Side-chain swaps in a minibinder against a Streptomyces DUF5753 domain-containing protein

Target, a DUF5753 domain-containing protein from Streptomyces: MHWNGELSDLIRKARRGEPASIVTFRRGHALAAAEKVTAGLASPSQLIDWAQAVHFEDYVDVEEEHQDLLTQFLVEISTPELFEPVTREVCQRWLRVLQTSMASDPEAAER

Starting binder, 86 residues: SPKERRKFALEMVKGFAYHMANYLIRQGELSPDAMKRFKKKLDMHPKELRNLVNKFLKEGRFSPSLTKELKKLVKKIAEEIKAEEQ

This is the structural model for those sequences.
């Protein structure tokens, strides 16, 4: 899945056994993913599959200062059968949550 | 009630574990018929399940540490299944 650029590419390289590096999943990555579904540039199904990979893979860690927020994002998006169906409205809600978080505690310029 | 909360927590922890196992099946890491064995093997780790359930009850959510520990258990069981299928 390439629609999230650097993150998806690094996960794919790590799965192939190339030089390992830990990819840090940040609020900006979650924001970009929610934006794509909200804008109709990706389907909810694609977001679910992407979230499963991001959450499960050992090569991805979650940024320390926002672990609770981002873990909840990944858990709810990756596992709709335990929470709610992933819809455009759910993605819009997450978009607002992530935007509010970033306005309150701006992130360094990083993807 | 406490009993109902514990039953719910167990269902949530096991449900998430099954979801992770299904991801491994879709990735080809486990055979398509491995889910039955996965469910059986998960029940053979009662101490780990109890610890995860207690953590879920304490925190009221899938915390970062809970999800990390659950992922570790899922991968351990997946390796056990793969070793048997060799």
């Amino acid at each position: 899945m390439h629609w999230n650029g650097e993150l998806s590419d690094l996960i794919r390289k790590a799965r192939r056994g190339e030089p390992a590096s830990i990819v840090t999943f940040r609020r900006g990555h979650a924001l970009a993913a929610a934006e794509k579904v909200t804008a109709g540039l990706a389907s909810p199904s694609q977001l679910i599959d992407w979230a499963q990979a991001v959450h499960f893979e050992d090569y991805v860690d979650v940024e320390e200062e926002h672990q609770d927020l981002l873990t909840q994002f990944l858990v709810e998006i990756s596992t709709p059968e335990l929470f709610e169906p992933v819809t455009r409205e759910v993605c819009q809600r997450w978009l607002r949550v992530l935007q509010t978080s970033m306005a309150s505690d701006p992130e360094a310029a990083e993807r | 009630s406490p009993k109902e909360r514990r039953k719910f927590a167990l269902e949530m922890v096991k449900g998430f574990a099954y979801h992770m196992a299904n991801y491994l099946i879709r990735q080809g890491e486990l055979s398509p018929d491995a889910m039955k064995r996965f469910k059986k093997k998960l029940d053979m780790h009662p101490k780990e399940l109890r610890n995860l359930v207690n953590k879920f009850l304490k925190e009221g959510r899938f915390s970062p540490s809970l999800t990390k520990e659950l992922k570790k258990l899922v991968k351990k069981i997946a390796e056990e299944i793969k070793a048997e299928e060799q």

The target site centers on Phe56 and His55, beside a largely nonpolar patch of Val75, Thr79, Leu82 and Phe83. Charged target residues, including Arg15, Asp49, Glu57, Asp58, Asp68 and Glu81, surround it. The starting binder covers this surface with helix 1, helix 4 and the loop leading into helix 4.

All structures and effects on binding are computed, and none has been checked by experiment. Each mutant is made from, and compared with, the best design so far, called the incumbent. Swaps are always in the binder.

Phe16Met/Arg26Lys ranks better than the starting design and becomes the incumbent. In helix 1, the binder's Phe16 lies against target His55, Val75, Thr79 and Leu82, whereas the slimmer methionine keeps only the last two. Binder Lys26 preserves the salt bridge to target Asp49 but lacks arginine's hydrogen bond to Gln52. A flexible side chain at 16 may let the helix settle more comfortably, although neither swap is tested alone.

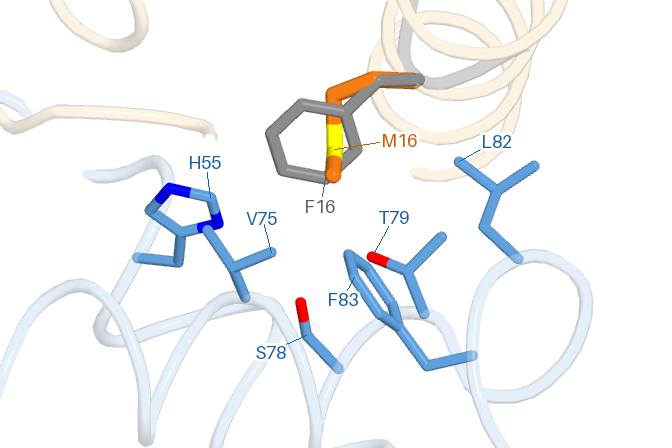
Phe16Met beside target His55, Val75, Thr79 and Leu82, with the old side chain gray, the new one orange and target residues blue. Throughout, dashed lines are the polar contacts of just the one model drawn; the discussion ignores those that don't recur across predictions.

Ala17Met/His19Thr ranks far worse. In helix 1, the binder's Ala17 has no stable partner on the target, but His19 hydrogen-bonds to target Gln52, Glu81 and the backbone of Ser78. The mutant cannot be placed reliably, so loss of those bonds and crowding by methionine are only possible explanations.

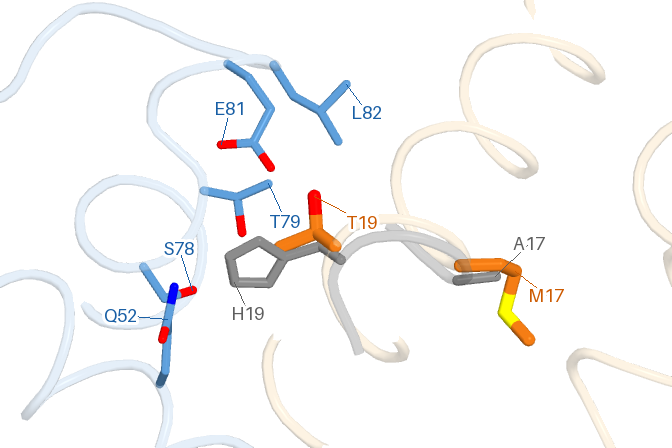
His19Thr and Ala17Met, laid onto the earlier design's pose, near target Gln52, Ser78 and Glu81.

Gly15Leu/Lys75Gly is predicted to diminish binding greatly. Leucine in helix 1 rests on target Leu82, which glycine only grazes, but removing the helix 4 lysine eliminates a salt bridge to target Asp58 and contact with Phe56. Binder His19 also loses target Gln52. Glycine tends to destabilize helices, which may add to the cost.

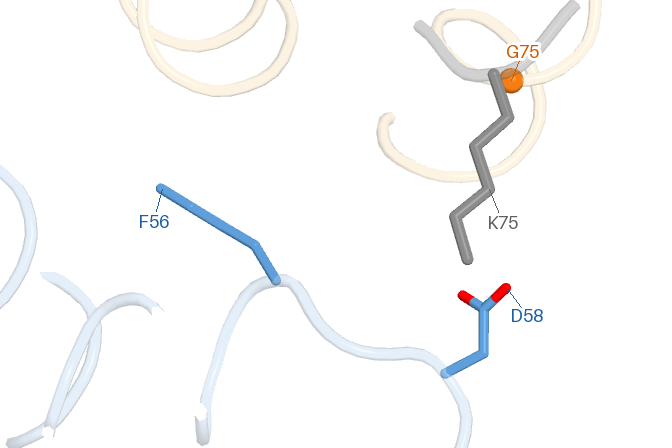
Lys75Gly with target Phe56 and Asp58.

Arg61Met/Lys75His is far inferior by the score. In the incumbent, the loop arginine pairs with target Asp68 and the helix 4 lysine with target Asp58. The mutant has no dependable pose, but removing positive charge opposite both aspartates plausibly explains the result.

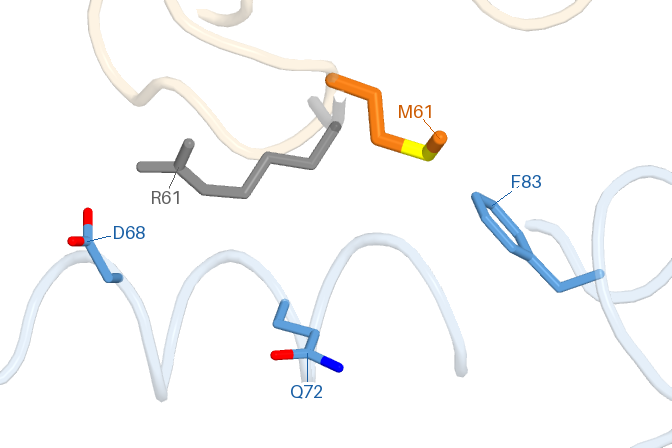
Arg61Met near target Asp68, Gln72 and Phe83.

Met12Phe/His19Thr/Leu24Asp is expected to be a much weaker binder. The methionine lies against target Leu82 and Phe83, while phenylalanine merely brushes Leu82. Threonine keeps a hydrogen bond to target Glu81 but loses Gln52 and Ser78. Aspartate gives up leucine's contact with target Phe56. Together, these helix 1 swaps appear to erode the nonpolar face.

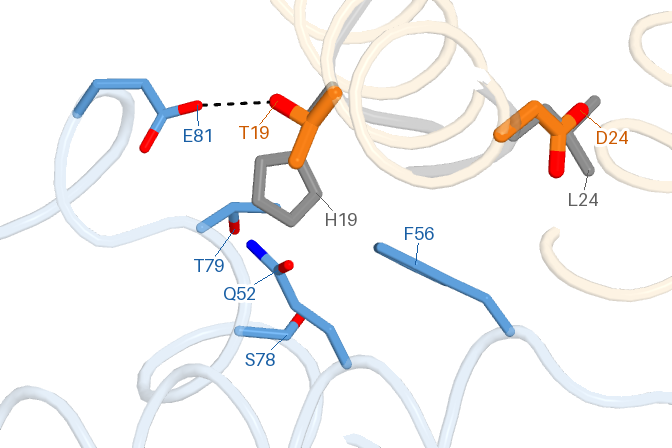
His19Thr and Leu24Asp with target Gln52, Phe56, Thr79 and Glu81.

Gly15Leu/His19Lys/Pro64Lys ranks worse. Leucine again reaches target Leu82, and binder Lys19 trades histidine's hydrogen bonds for a salt bridge to target Glu81. In helix 4, binder Lys64 engages target Asp61 and the Val62 backbone but drops proline's contacts with target Asp68 and Thr71. Elsewhere, binder Met12 and Phe62 both lose target Phe83, suggesting that the new charge pairs do not repay the lost packing.

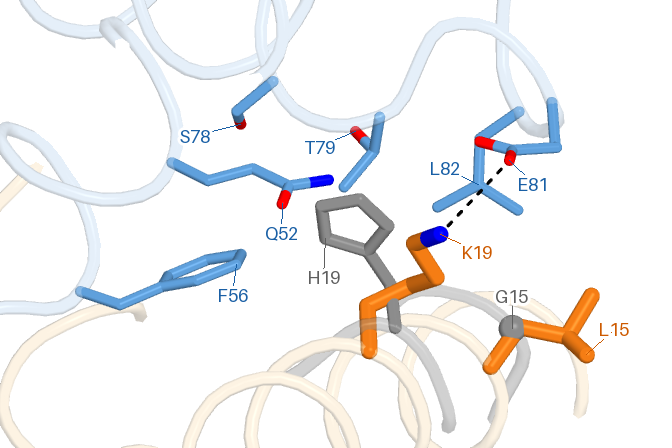
His19Lys and Gly15Leu near target Thr79, Glu81 and Leu82.

Gly15Leu/Met16Asp/Pro64Ser ranks far worse, and its placement is uncertain. The swaps add bulk at position 15, put a carboxylate where methionine meets target Thr79 and Leu82, and remove the proline resting on target Gln67, Asp68 and Thr71. Burying an unpaired negative charge is a likely penalty, though its share is unknown.

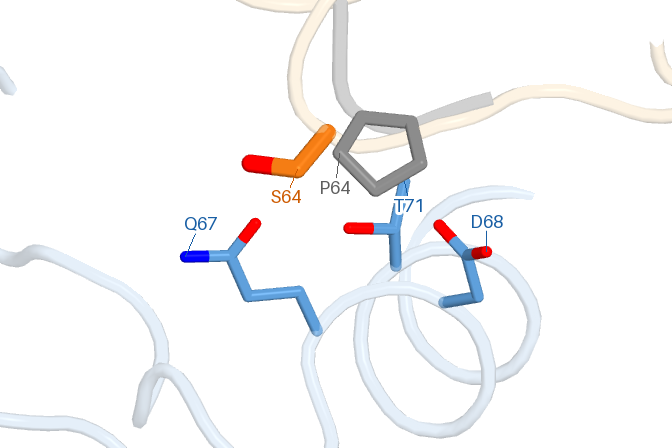
Pro64Ser with target Gln67, Asp68 and Thr71.

A large drop in binding is predicted for Lys26Arg/Gln27Ser/Lys71Gln. Arginine keeps the salt bridge to target Asp49 and restores the bond to Gln52, while serine loses only a marginal contact with target Arg15. In helix 4, glutamine retains lysine's contacts with the target's His55 backbone and Phe56. These contacts do not explain the drop, although less positive charge near an acidic surface could matter.

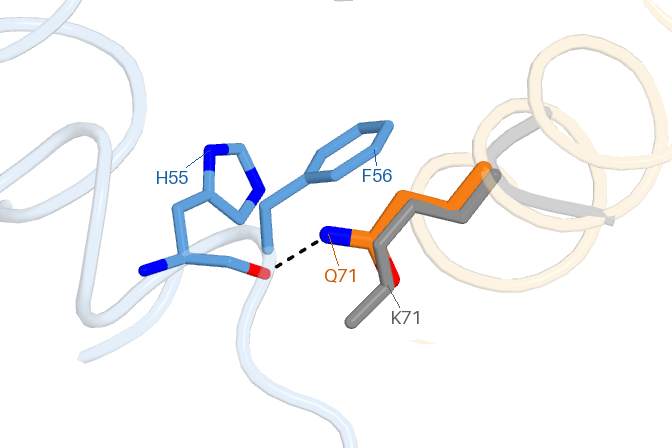
Lys71Gln beside target His55 and Phe56.

By the score, Met16Trp/Thr67His is far inferior. Tryptophan extends methionine's reach to target Val75 and Phe83, and histidine in helix 4 hydrogen-bonds to target His55, which threonine only skims. However, binder Met12 and Phe62 lose target Phe83, and binder Lys71 loses its bond to the target's His55 backbone. The larger side chains seem to gain contacts by displacing their neighbors.

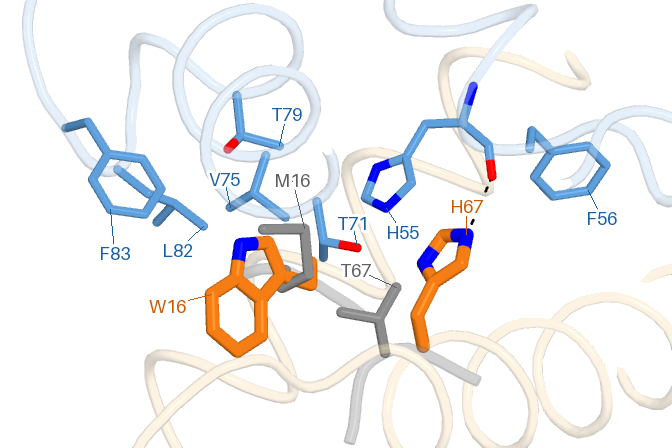
Met16Trp and Thr67His among target His55, Val75, Leu82 and Phe83.

His19Phe/Met20Ile/Tyr23Ile is expected to bind far more weakly. In the incumbent, the histidine makes several hydrogen bonds and the methionine touches target Phe56. The tyrosine lies across target Gln52, Ala53 and Phe56 while bonding to Arg15 and Glu57. No reliable pose emerges for the mutant, but none of its new helix 1 side chains could supply those hydrogen bonds.

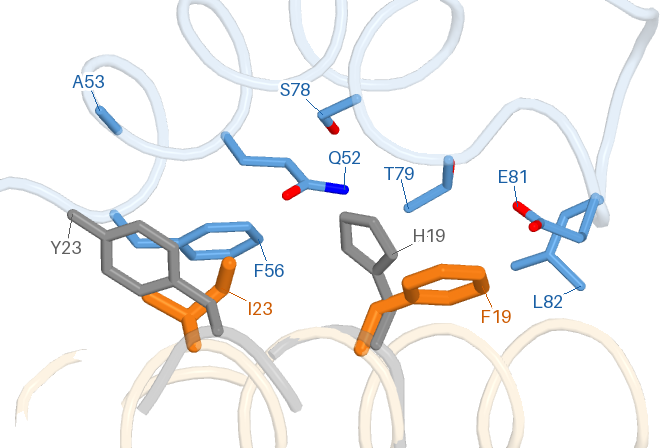
His19Phe and Tyr23Ile near target Gln52, Ala53, Phe56 and Glu81.

His19Ser/Met20His/Phe56Tyr is predicted to boost binding, and all three swaps join Met16 and Lys26 in the incumbent. Serine keeps only the hydrogen bond to target Glu81, and histidine takes over methionine's contact with target Phe56. The binder's own residue 56, in helix 3, makes no persistent target contact before or after. Target Phe56 now meets binder Met16 and parts from binder Leu24 and Lys71. A smaller residue at 19 may permit this repacking, but the credit cannot be divided.

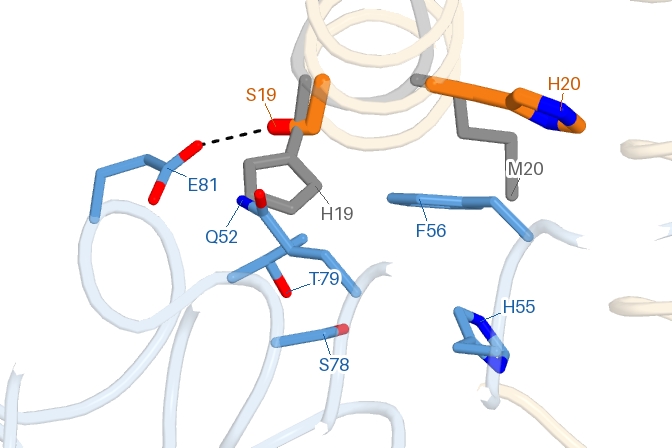
His19Ser and Met20His with target Gln52, Phe56 and Glu81.

His20Met/Glu59Ser ranks worse than the new incumbent. Methionine still touches target Phe56, and position 59 in helix 3 has no steady partner in either form. Binder Met16 loses target Phe56, however, and binder Lys71 no longer lies against target His55. This hints that position 20 shapes the neighboring packing, though an indirect effect of removing the glutamate remains possible.

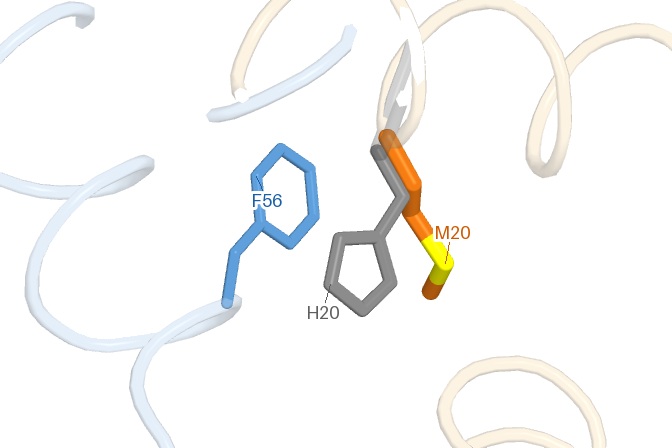
His20Met beside target Phe56.

Ser19Ala/Lys26Ala ranks about the same, and the incumbent stays. The alanines remove serine's hydrogen bond to target Glu81 and lysine's links to target Asp49 and Gln52. These polar contacts appear to bring little net benefit, perhaps because water competes well for them.

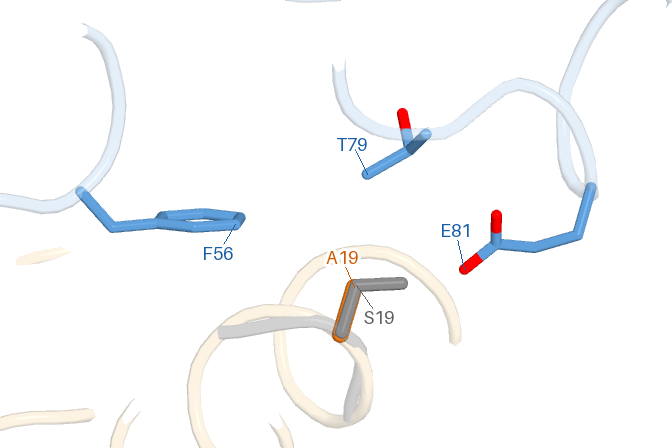
Ser19Ala near target Phe56, Thr79 and Glu81.

His20Ala/Thr67Val/Lys76Glu leaves predicted binding essentially unchanged and is not adopted. Alanine still reaches target Phe56, and valine sits more firmly on target His55 than threonine does. Position 76 in helix 4 has no lasting target contact with either charge. Binder Ser19 and Lys71 gain contact with target Phe56, possibly compensating for the missing histidine ring.

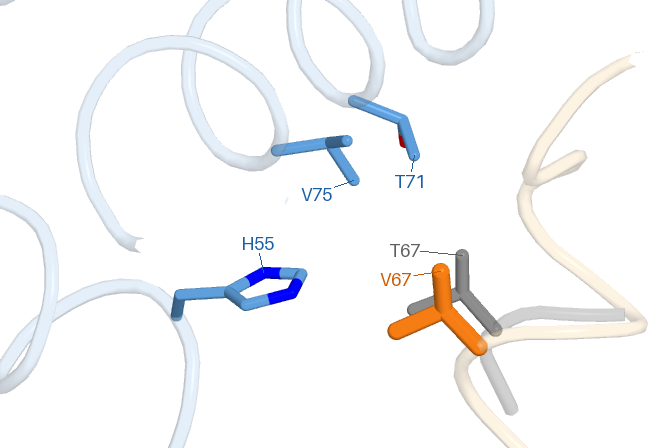
Thr67Val with target His55, Thr71 and Val75.

Tyr23Gly/Phe62Tyr is far inferior by the score. Glycine removes the ring that spans target Gln52, Ala53, Phe56 and Glu57, and may loosen helix 1. The second swap adds a hydroxyl to a loop residue lodged against the target's nonpolar Val75 and Phe83. Either could be costly, and the mutant's pose is too uncertain to distinguish them.

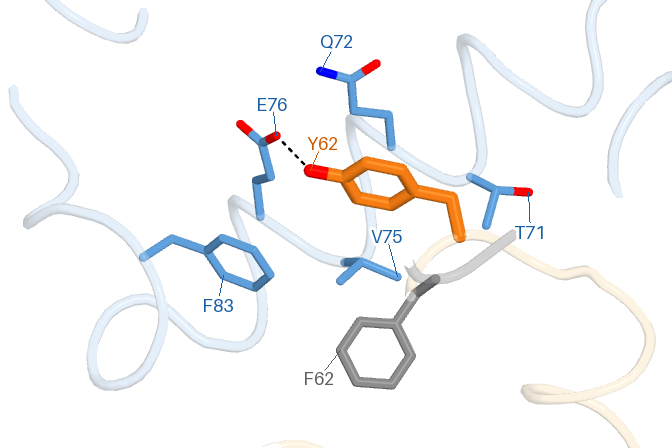
Phe62Tyr near target Gln72, Val75 and Phe83.

Met16Arg/Lys71Arg ranks about level with the incumbent, which is retained. Binder Arg16 keeps contact with target Phe56, Val75 and Thr79, loses Leu82, and hydrogen-bonds to His55, Ser78 and Thr79. Binder Arg71 preserves the bond to the target's His55 backbone and adds a salt bridge to Asp58. Unlike aspartate, arginine at 16 may mimic methionine with its long stem while its charged tip finds polar partners.

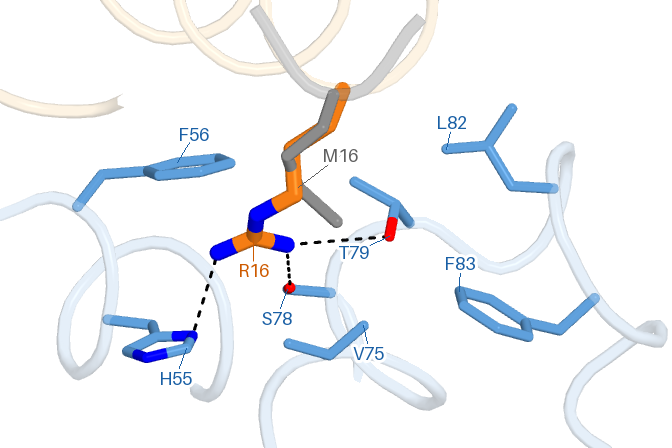
Met16Arg among target His55, Phe56, Val75, Ser78 and Thr79.

Tyr23Asp/Ser63Ala/Pro64Val is predicted to diminish binding sharply, and the mutant has no trustworthy pose. Aspartate replaces the broad tyrosine contact with a negative charge near target Glu57. The loop serine only grazes target Thr71, but it and the proline, which meets target Gln67 and Asp68, may help start helix 4. Both repulsion and altered backbone geometry are plausible causes.

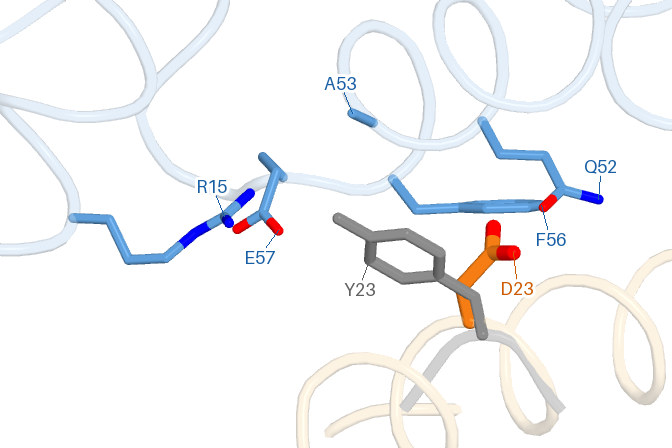
Tyr23Asp, laid onto the earlier design's pose, near target Gln52, Ala53, Phe56 and Glu57.

Ser19Ile/His20Met/Thr67Val is expected to be a weaker binder. Isoleucine exchanges the hydrogen bond to target Glu81 for packing against Phe56, Thr79, Glu81 and Leu82. Methionine stays on target Phe56, and valine meets target His55 as binder Lys71 loses its packing there. Since Thr67Val also occurs in a neutral mutant, suspicion falls more on the added bulk at 19 and the return of methionine at 20.

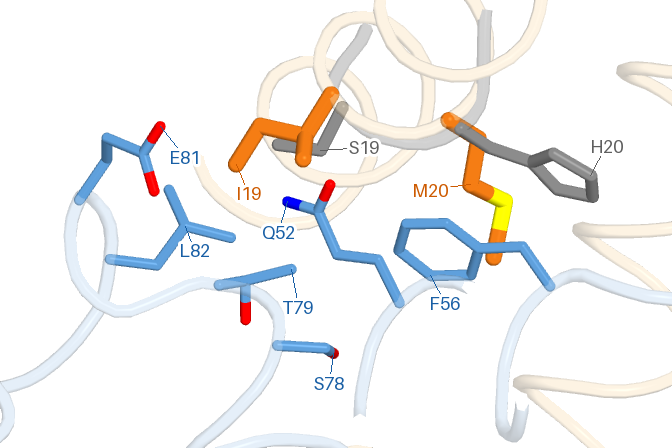
Ser19Ile and His20Met with target Phe56, Thr79, Glu81 and Leu82.

The best design overall carries Phe16Met/His19Ser/Met20His/Arg26Lys/Phe56Tyr. It ranks far better than the start, and its interface is predicted with confidence.

Final sequence: SPKERRKFALEMVKGMAYSHANYLIKQGELSPDAMKRFKKKLDMHPKELRNLVNKYLKEGRFSPSLTKELKKLVKKIAEEIKAEEQ

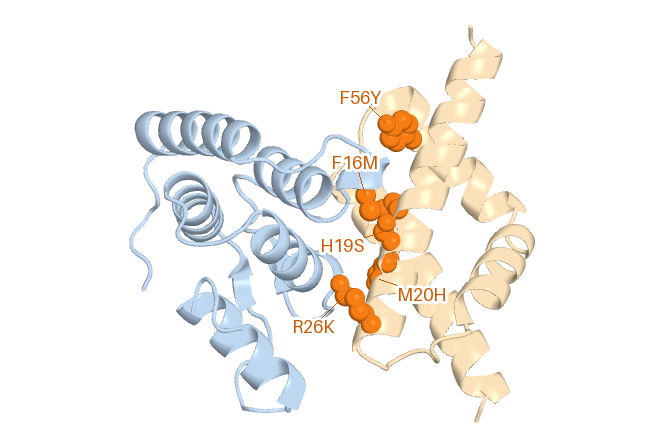
The whole final complex, with the target pale blue, the binder pale orange and side chains that differ from the start as orange spheres.

The predictions favor a binder that covers target Phe56 and the Val75, Leu82 and Phe83 patch without crowding. Because every mutant combines swaps, the preferences at each position are inferences. On the binder, the core appears to need tyrosine at 23 for both packing and hydrogen bonding, nonpolar Met12 and Phe62, and a long, flexible side chain at 16, either methionine or arginine. In the final setting, serine or alanine suits position 19, and histidine or alanine suits 20. Binder Pro64 and positive charges at 61, 71 and 75, near target Asp68, His55 and Asp58 respectively, are best retained, whereas the salt bridge from position 26 looks dispensable.

The predictions disfavor mutants that replace binder Tyr23, place aspartate at 16, 23 or 24, strip positive charge from 61, 71 or 75, or add bulk such as leucine at 15 or tryptophan at 16. Extra contacts alone do not predict stronger binding, particularly when they come at the expense of existing packing against target Phe83.